Q: The target is bacterial adenylosuccinate synthetase: MWFYAVVARYSAMIGGIDRWALMKMDVLDGFETIKVCVAYECDGERIDSVPASISKFARCKPVYEEFKGWNCSTREATSFEELPVQAQKYVRWIEELTRVPVSILSVGPNRTHTIVLDV

The starting nanobody, numbered sequentially along its chain, is: DVQLVESGGGSVQAGGSLRLSCAASGKTYLILAMGWFRQAPGKEREGVAAGDYVHGRTYYADSVKGRFTVSLDNAENTVYLQMNSLKPEDTALYYCAASTRIIDGPLDPREYNYWGQGTQVTVSS

Here is the predicted structure of the unmutated complex.
Amino acid sequence: MWFYAVVARYSAMIGGIDRWALMKMDVLDGFETIKVCVAYECDGERIDSVPASISKFARCKPVYEEFKGWNCSTREATSFEELPVQAQKYVRWIEELTRVPVSILSVGPNRTHTIVLDV
Amino acid sequence: DVQLVESGGGSVQAGGSLRLSCAASGKTYLILAMGWFRQAPGKEREGVAAGDYVHGRTYYADSVKGRFTVSLDNAENTVYLQMNSLKPEDTALYYCAASTRIIDGPLDPREYNYWGQGTQVTVSS
Repeated sequence: MWFYAVVARYSAMIGGIDRWALMKMDVLDGFETIKVCVAYECDGERIDSVPASISKFARCKPVYEEFKGWNCSTREATSFEELPVQAQKYVRWIEELTRVPVSILSVGPNRTHTIVLDV
Repeated sequence: DVQLVESGGGSVQAGGSLRLSCAASGKTYLILAMGWFRQAPGKEREGVAAGDYVHGRTYYADSVKGRFTVSLDNAENTVYLQMNSLKPEDTALYYCAASTRIIDGPLDPREYNYWGQGTQVTVSS
């Protein structure tokens, strides 16, 4: 459920991803604290990358950073500016953590809940 | 992209109180932290108090702990500094600053990339 910045950054690097689509942001509406995985703890060592070994990665535990949630509905937003200010900052924080801009947001299950950002 | 405007400075006698405010405008969604810094004549700019929008935590210089309170108004992208029990040593030009980057040292002025023009606080004995 939580965003995995370590995996996302790795995927952007090897896949040539230059923009994110953040899906289902409305799932976060009720959390007082939102967590993002920013590193792994593997065999007693903190690493900020995805190990190449599948067996090593299976032994890793996520290290989370916390983000103060917004505690209100995002589903009514039709543009970035209509999002709660804290949700706007969450998007900015994800961009800072991954060094990749966000171009699309989803705040619900259907097409009317899609917000296109001007990057 | 971001503009900062301070207000609330002035003159007060020792033991008095002042409340500074700083309003951000422009692309305020970029701001991840805001803080207050001060510079007395002949001295370097020093961090006073700061808050981050990520964790909602506040930070204080040792010299002001227990006397000053920083608070963030997320809805208005405004930071406040309530200054109580003021001392002549608190006399300085007070600056509002904002960072659009993740910061490690919330009281380090080098971590902040937007600055206001400053508001004077003068505390007389």

A: All structures and outcomes here are computed rather than measured, so real binding may differ.

Q: What does Ile31Gln/Thr100Asp do? The binder's Ile31 (CDR1) and Thr100 (CDR3) make backbone hydrogen bonds with the target's Lys89 and Arg92, respectively.

A: It scores far below the starting design, with no reliable placement on the target. Backbone bonds don't explain a side-chain preference, and either mutation could be responsible.

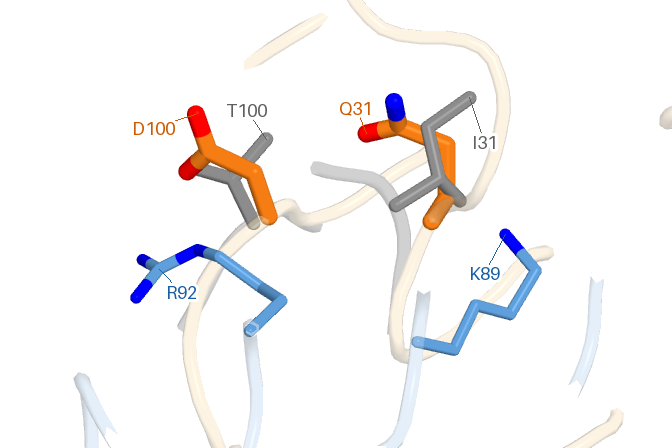
Ile31Gln/Thr100Asp laid onto the earlier pose near target Lys89 and Arg92, with old side chains gray, new ones orange and target residues blue. In every panel, a dashed line is a polar contact in that particular model; the description keeps to bonds found in a majority of the models.

Q: And Leu32Ile? This CDR1 leucine rests against the target's Arg92 and Trp93.

A: It ranks far worse, and the model cannot dock it convincingly. Both residues are hydrophobic, so shape probably matters: isoleucine branches closer to the backbone.

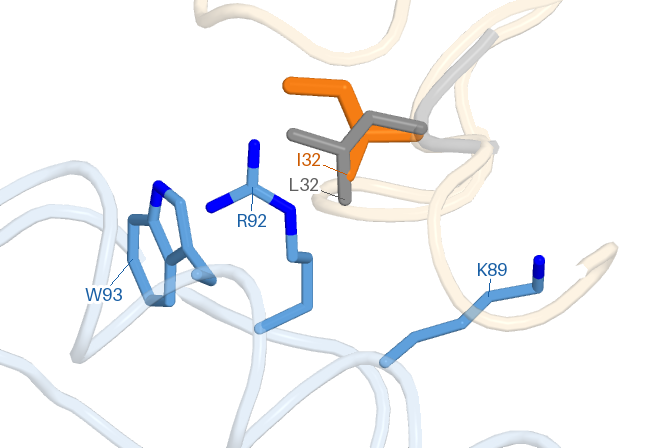
Leu32Ile near target Lys89, Arg92 and Trp93.

Q: What about Val54Thr/Ile102Phe? In CDR2, Val54 contacts the target's Phe67 and Trp93 and pairs backbones with Lys68. In CDR3, Ile102 lies against target Trp93, Glu96 and Leu97.

A: Computed binding goes down sharply, leaving the pose uncertain. A hydroxyl may suit that aromatic patch poorly, or phenylalanine may be too bulky.

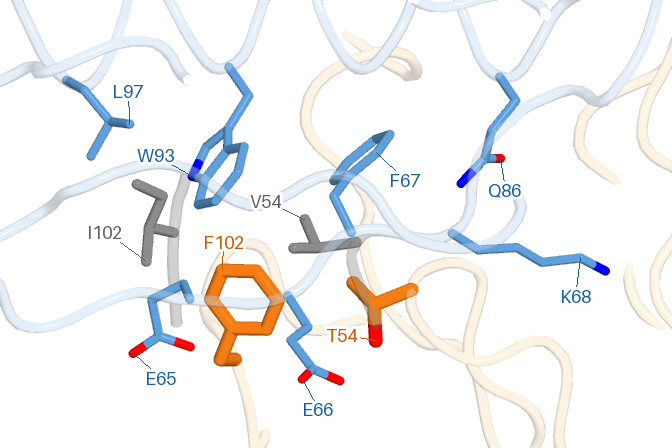
Val54Thr/Ile102Phe with target residues including Phe67, Trp93 and Leu97.

Q: How does Ile31Leu fare, at the residue whose backbone bonds to the target's Lys89?

A: It ranks worse. Leu31 keeps that bond, so the contacts don't explain the loss. Isoleucine may support the loop's shape better.

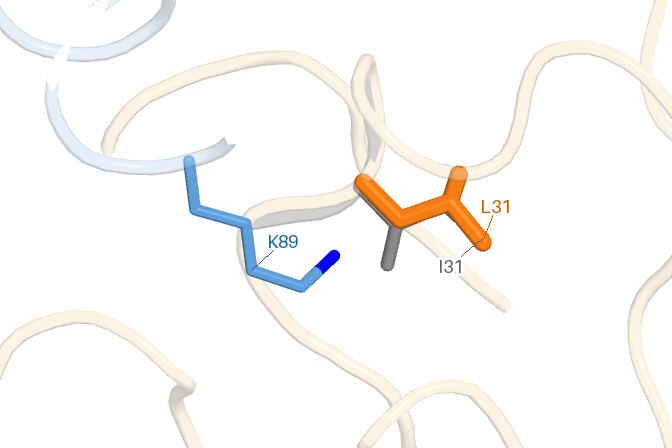
Ile31Leu beside target Lys89.

Q: And Ile31Leu/Leu32Ile, changing both that residue and the leucine on the target's Arg92 and Trp93?

A: It scores far below the parent sequence, still the starting design, and has no dependable pose. That fits with each mutation hurting alone.

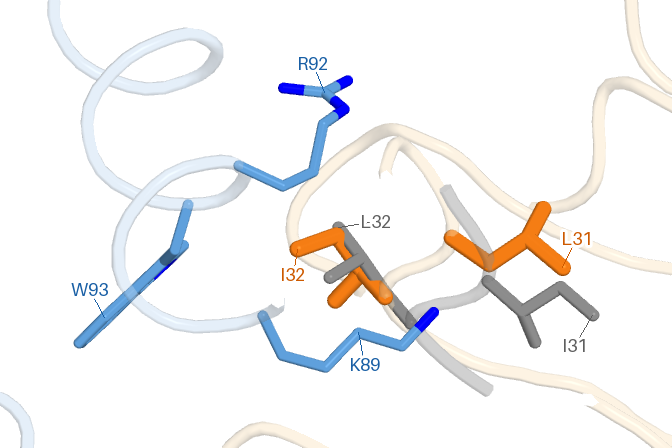
Ile31Leu/Leu32Ile near target Lys89, Arg92 and Trp93.

Q: What happens with Leu30Ile/Gly56Asp? Leu30 in CDR1 leans on the target's Arg92, while Gly56 in CDR2 grazes its Lys68.

A: The modelled interaction gets much weaker. With no trustworthy pose and both changes made together, the cause stays open.

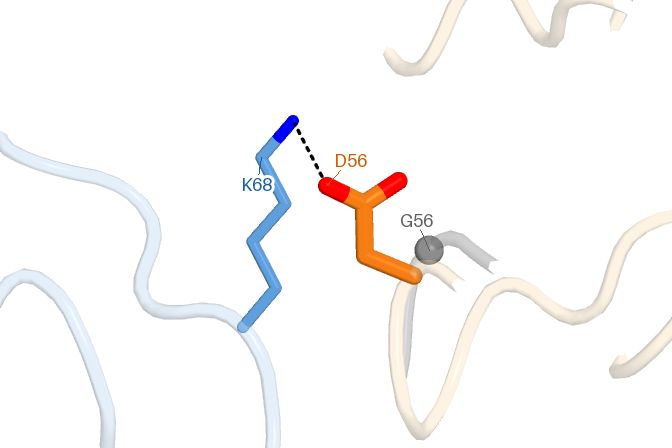
Gly56Asp beside target Lys68.

Q: What does Val54Leu do to the valine that sits against the target's Phe67 and Trp93?

A: It ranks far worse, without a credible docking. Hydrophobicity alone seems insufficient. Leucine lacks valine's branch at the beta carbon, which may help the backbone stay extended for pairing with target Lys68.

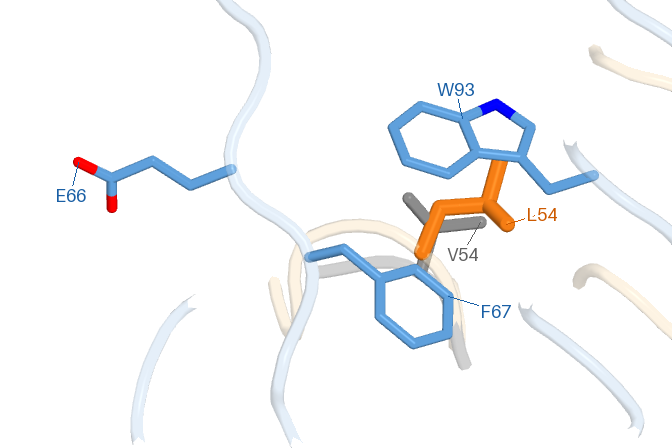
Val54Leu near target Glu66, Phe67 and Trp93.

Q: And Val54Ile/His55Asn? Next to that valine, His55 hydrogen-bonds to the target's Glu65 and the backbone of Glu66, and also rests on Glu66.

A: It scores above the starting design and becomes the parent sequence. Ile54 keeps valine's contacts, while Asn55 retains only the bond to Glu66's backbone. The binder's Arg57 gains a salt bridge with target Glu65, and its Leu32 reaches target Glu96. Isoleucine plausibly adds bulk while preserving beta branching, though neither mutation can be credited alone.

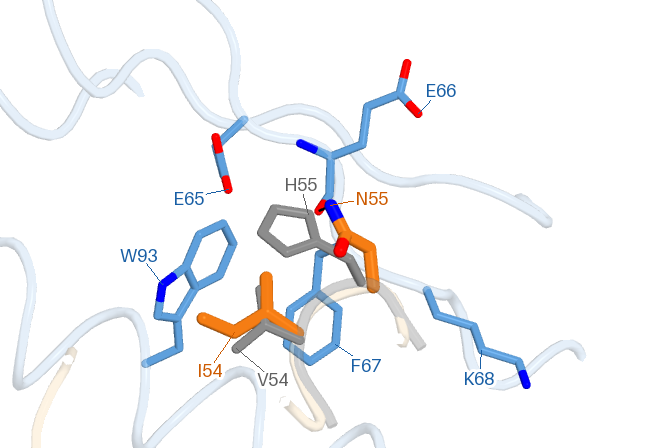
Val54Ile/His55Asn with target Glu65, Glu66, Phe67, Lys68 and Trp93.

Q: What about Leu32Lys/Asn55Lys? Leu32 now touches the target's Arg92, Trp93 and Glu96, and Asn55 bonds to its Glu66 backbone.

A: Computed binding falls steeply, and no clear pose emerges. Despite the nearby glutamates, lysine may be a poor substitute for leucine's packing or asparagine's short polar reach.

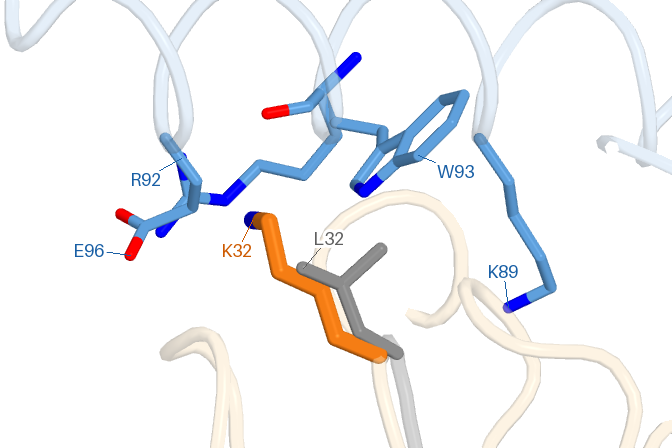
Leu32Lys laid onto the earlier pose near target Arg92, Trp93 and Glu96.

Q: How does Tyr29Ser do? This CDR1 tyrosine lies against the target's Phe80 and Gln88.

A: The modelled interaction gets stronger, and this variant is the new parent sequence. Ser29 keeps both contacts and adds a hydrogen bond to target Arg92. The ring appears dispensable, and a hydroxyl closer to the backbone seems better placed for the arginine.

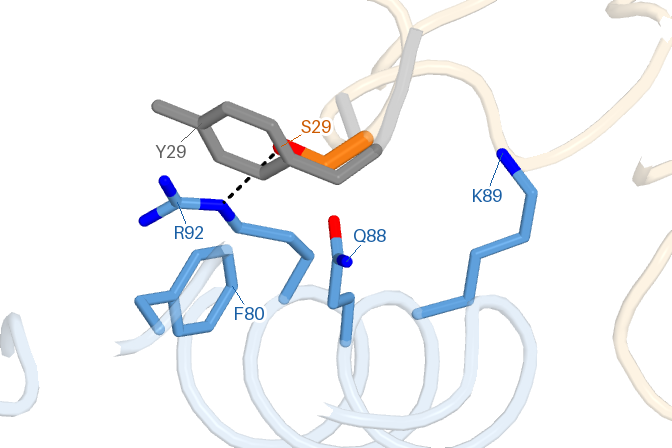
Tyr29Ser among target Phe80, Gln88, Lys89 and Arg92.

Q: And Ile31Ala/Leu32Glu? Ile31 has its backbone bond to the target's Lys89, and Leu32 here contacts Trp93 and Glu96.

A: It ranks far worse, with no settled placement. Glu32 would bring negative charge near target Glu96, and Ala31 may support the loop less well. Either could contribute.

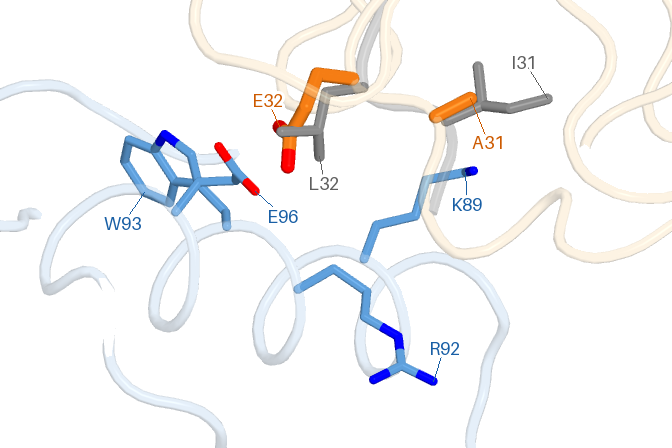
Ile31Ala/Leu32Glu laid onto the earlier pose near target Lys89, Arg92, Trp93 and Glu96.

Q: What does Thr28Ser/Leu30Val do? In CDR1, Thr28 makes a backbone hydrogen bond with the target's Lys89, and Leu30 rests on Arg92.

A: It scores below the parent sequence. Ser28 keeps the bond, but Val30 only brushes Arg92. The binder's Ser29 loses target Phe80 and Arg92, bonding to Gln88 instead. The smaller side chains may let the loop shift.

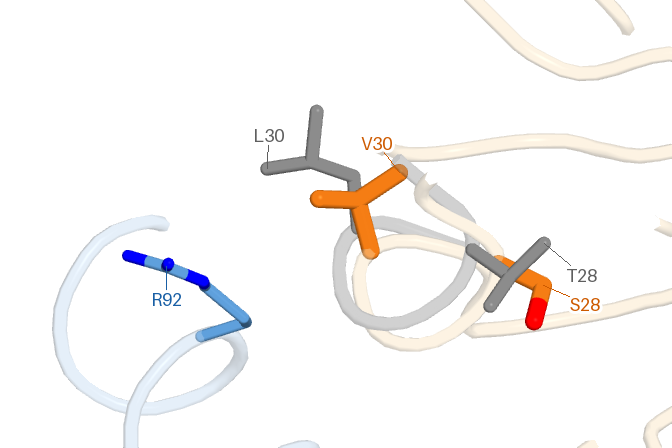
Thr28Ser/Leu30Val near target Arg92.

Q: What about Arg57His/Arg101Tyr? Arg57 in CDR2 forms the salt bridge with the target's Glu65, and Arg101 in CDR3 hardly touches Glu96.

A: Computed binding goes down a long way. His57 makes no lasting contact, Tyr101 stays marginal, and the binder's Ser29 loses target Phe80 and Arg92. The missing salt bridge is a plausible cause, though it isn't isolated.

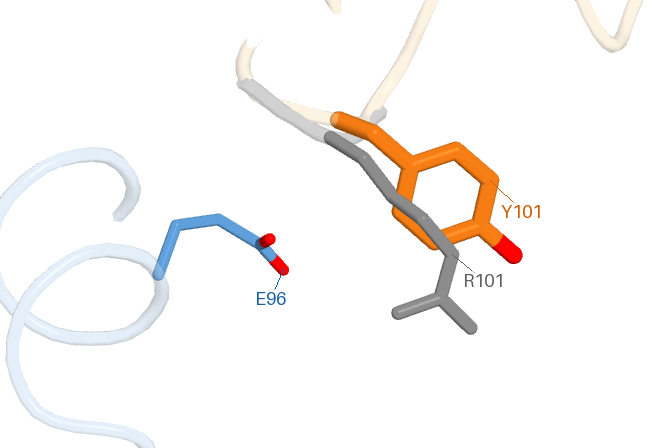
Arg101Tyr beside target Glu96.

Q: And Leu30Tyr/Gly56Asp? Leu30 leans on the target's Arg92, and Gly56 now has no consistent contact.

A: It ranks better and takes over as the parent sequence. Tyr30 both packs against and hydrogen-bonds to Arg92, while Asp56 lies against target Lys68 and forms a salt bridge. Both suit these positively charged partners, and either may drive the gain. Gly56Asp also appeared in a much poorer variant, so its companion Leu30Ile or the earlier background may explain that result.

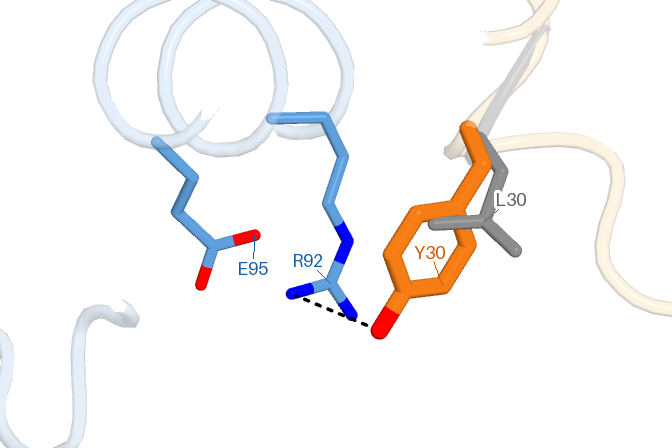
Leu30Tyr near target Arg92 and Glu95.

Q: How does Arg101Lys fare, given that the arginine only skims the target's Glu96?

A: It scores about level, so the parent sequence stays. Lys101 is just as peripheral and keeps the charge, which probably explains the tie. The binder's framework Asn77 bonds to target Lys89 without evident benefit.

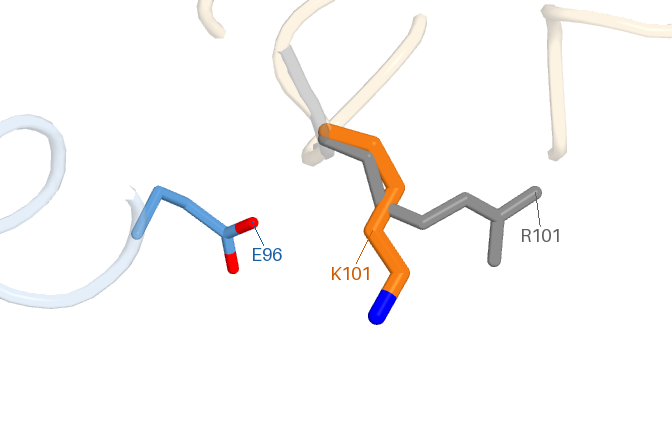
Arg101Lys beside target Glu96.

Q: What happens with Asn55Arg/Thr100Val? Asn55 now rests against the target's Glu66, and Thr100 scarcely meets Glu96.

A: The modelled interaction gets much weaker. Arg55 forms a salt bridge with target Glu65, but the binder's Arg57 loses its own, and Leu32 loses target Glu96. Val100 remains marginal. The arginines may compete for one partner, although Thr100Val could also contribute.

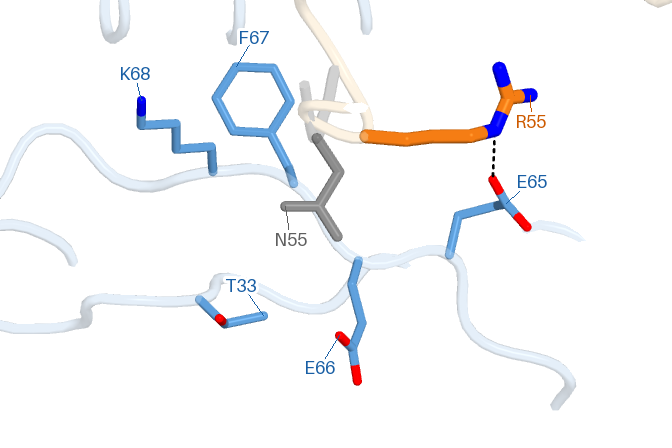
Asn55Arg with target residues including Glu65, Glu66 and Lys68.

Q: Which design is best overall?

A: The one carrying Tyr29Ser/Leu30Tyr/Val54Ile/His55Asn/Gly56Asp, which ranks far better than the start and has a confidently predicted interface: DVQLVESGGGSVQAGGSLRLSCAASGKTSYILAMGWFRQAPGKEREGVAAGDYINDRTYYADSVKGRFTVSLDNAENTVYLQMNSLKPEDTALYYCAASTRIIDGPLDPREYNYWGQGTQVTVSS

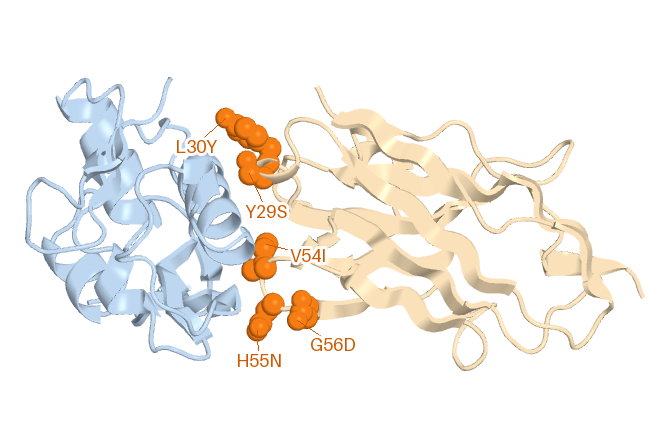
The final complex, with the target pale blue, the binder pale orange and the changed side chains as orange spheres.

Q: What does this target want from a binder?

A: The predictions favor precisely shaped hydrophobic side chains around the target's Trp93: the binder's Leu32, a beta-branched Ile54 that also meets target Phe67, and Ile102, which reaches target Leu97.

Around these, they favor matched polar partners. The binder's small Ser29 and aromatic Tyr30 bond to target Arg92, Asp56 pairs with target Lys68, and Arg57 with target Glu65, beside a compact Asn55. Backbone hydrogen bonds link binder Thr28 and Ile31 to target Lys89, Tyr53 to target Gln86, and Ile54 to target Lys68.

The predictions argue against Ile32, Leu54 and Leu31, each harmful alone despite looking conservative. With less certainty, since these changes came in pairs, they also disfavor charge at binder position 32, long basic residues at 55, valine or isoleucine at 30, and giving up Arg57.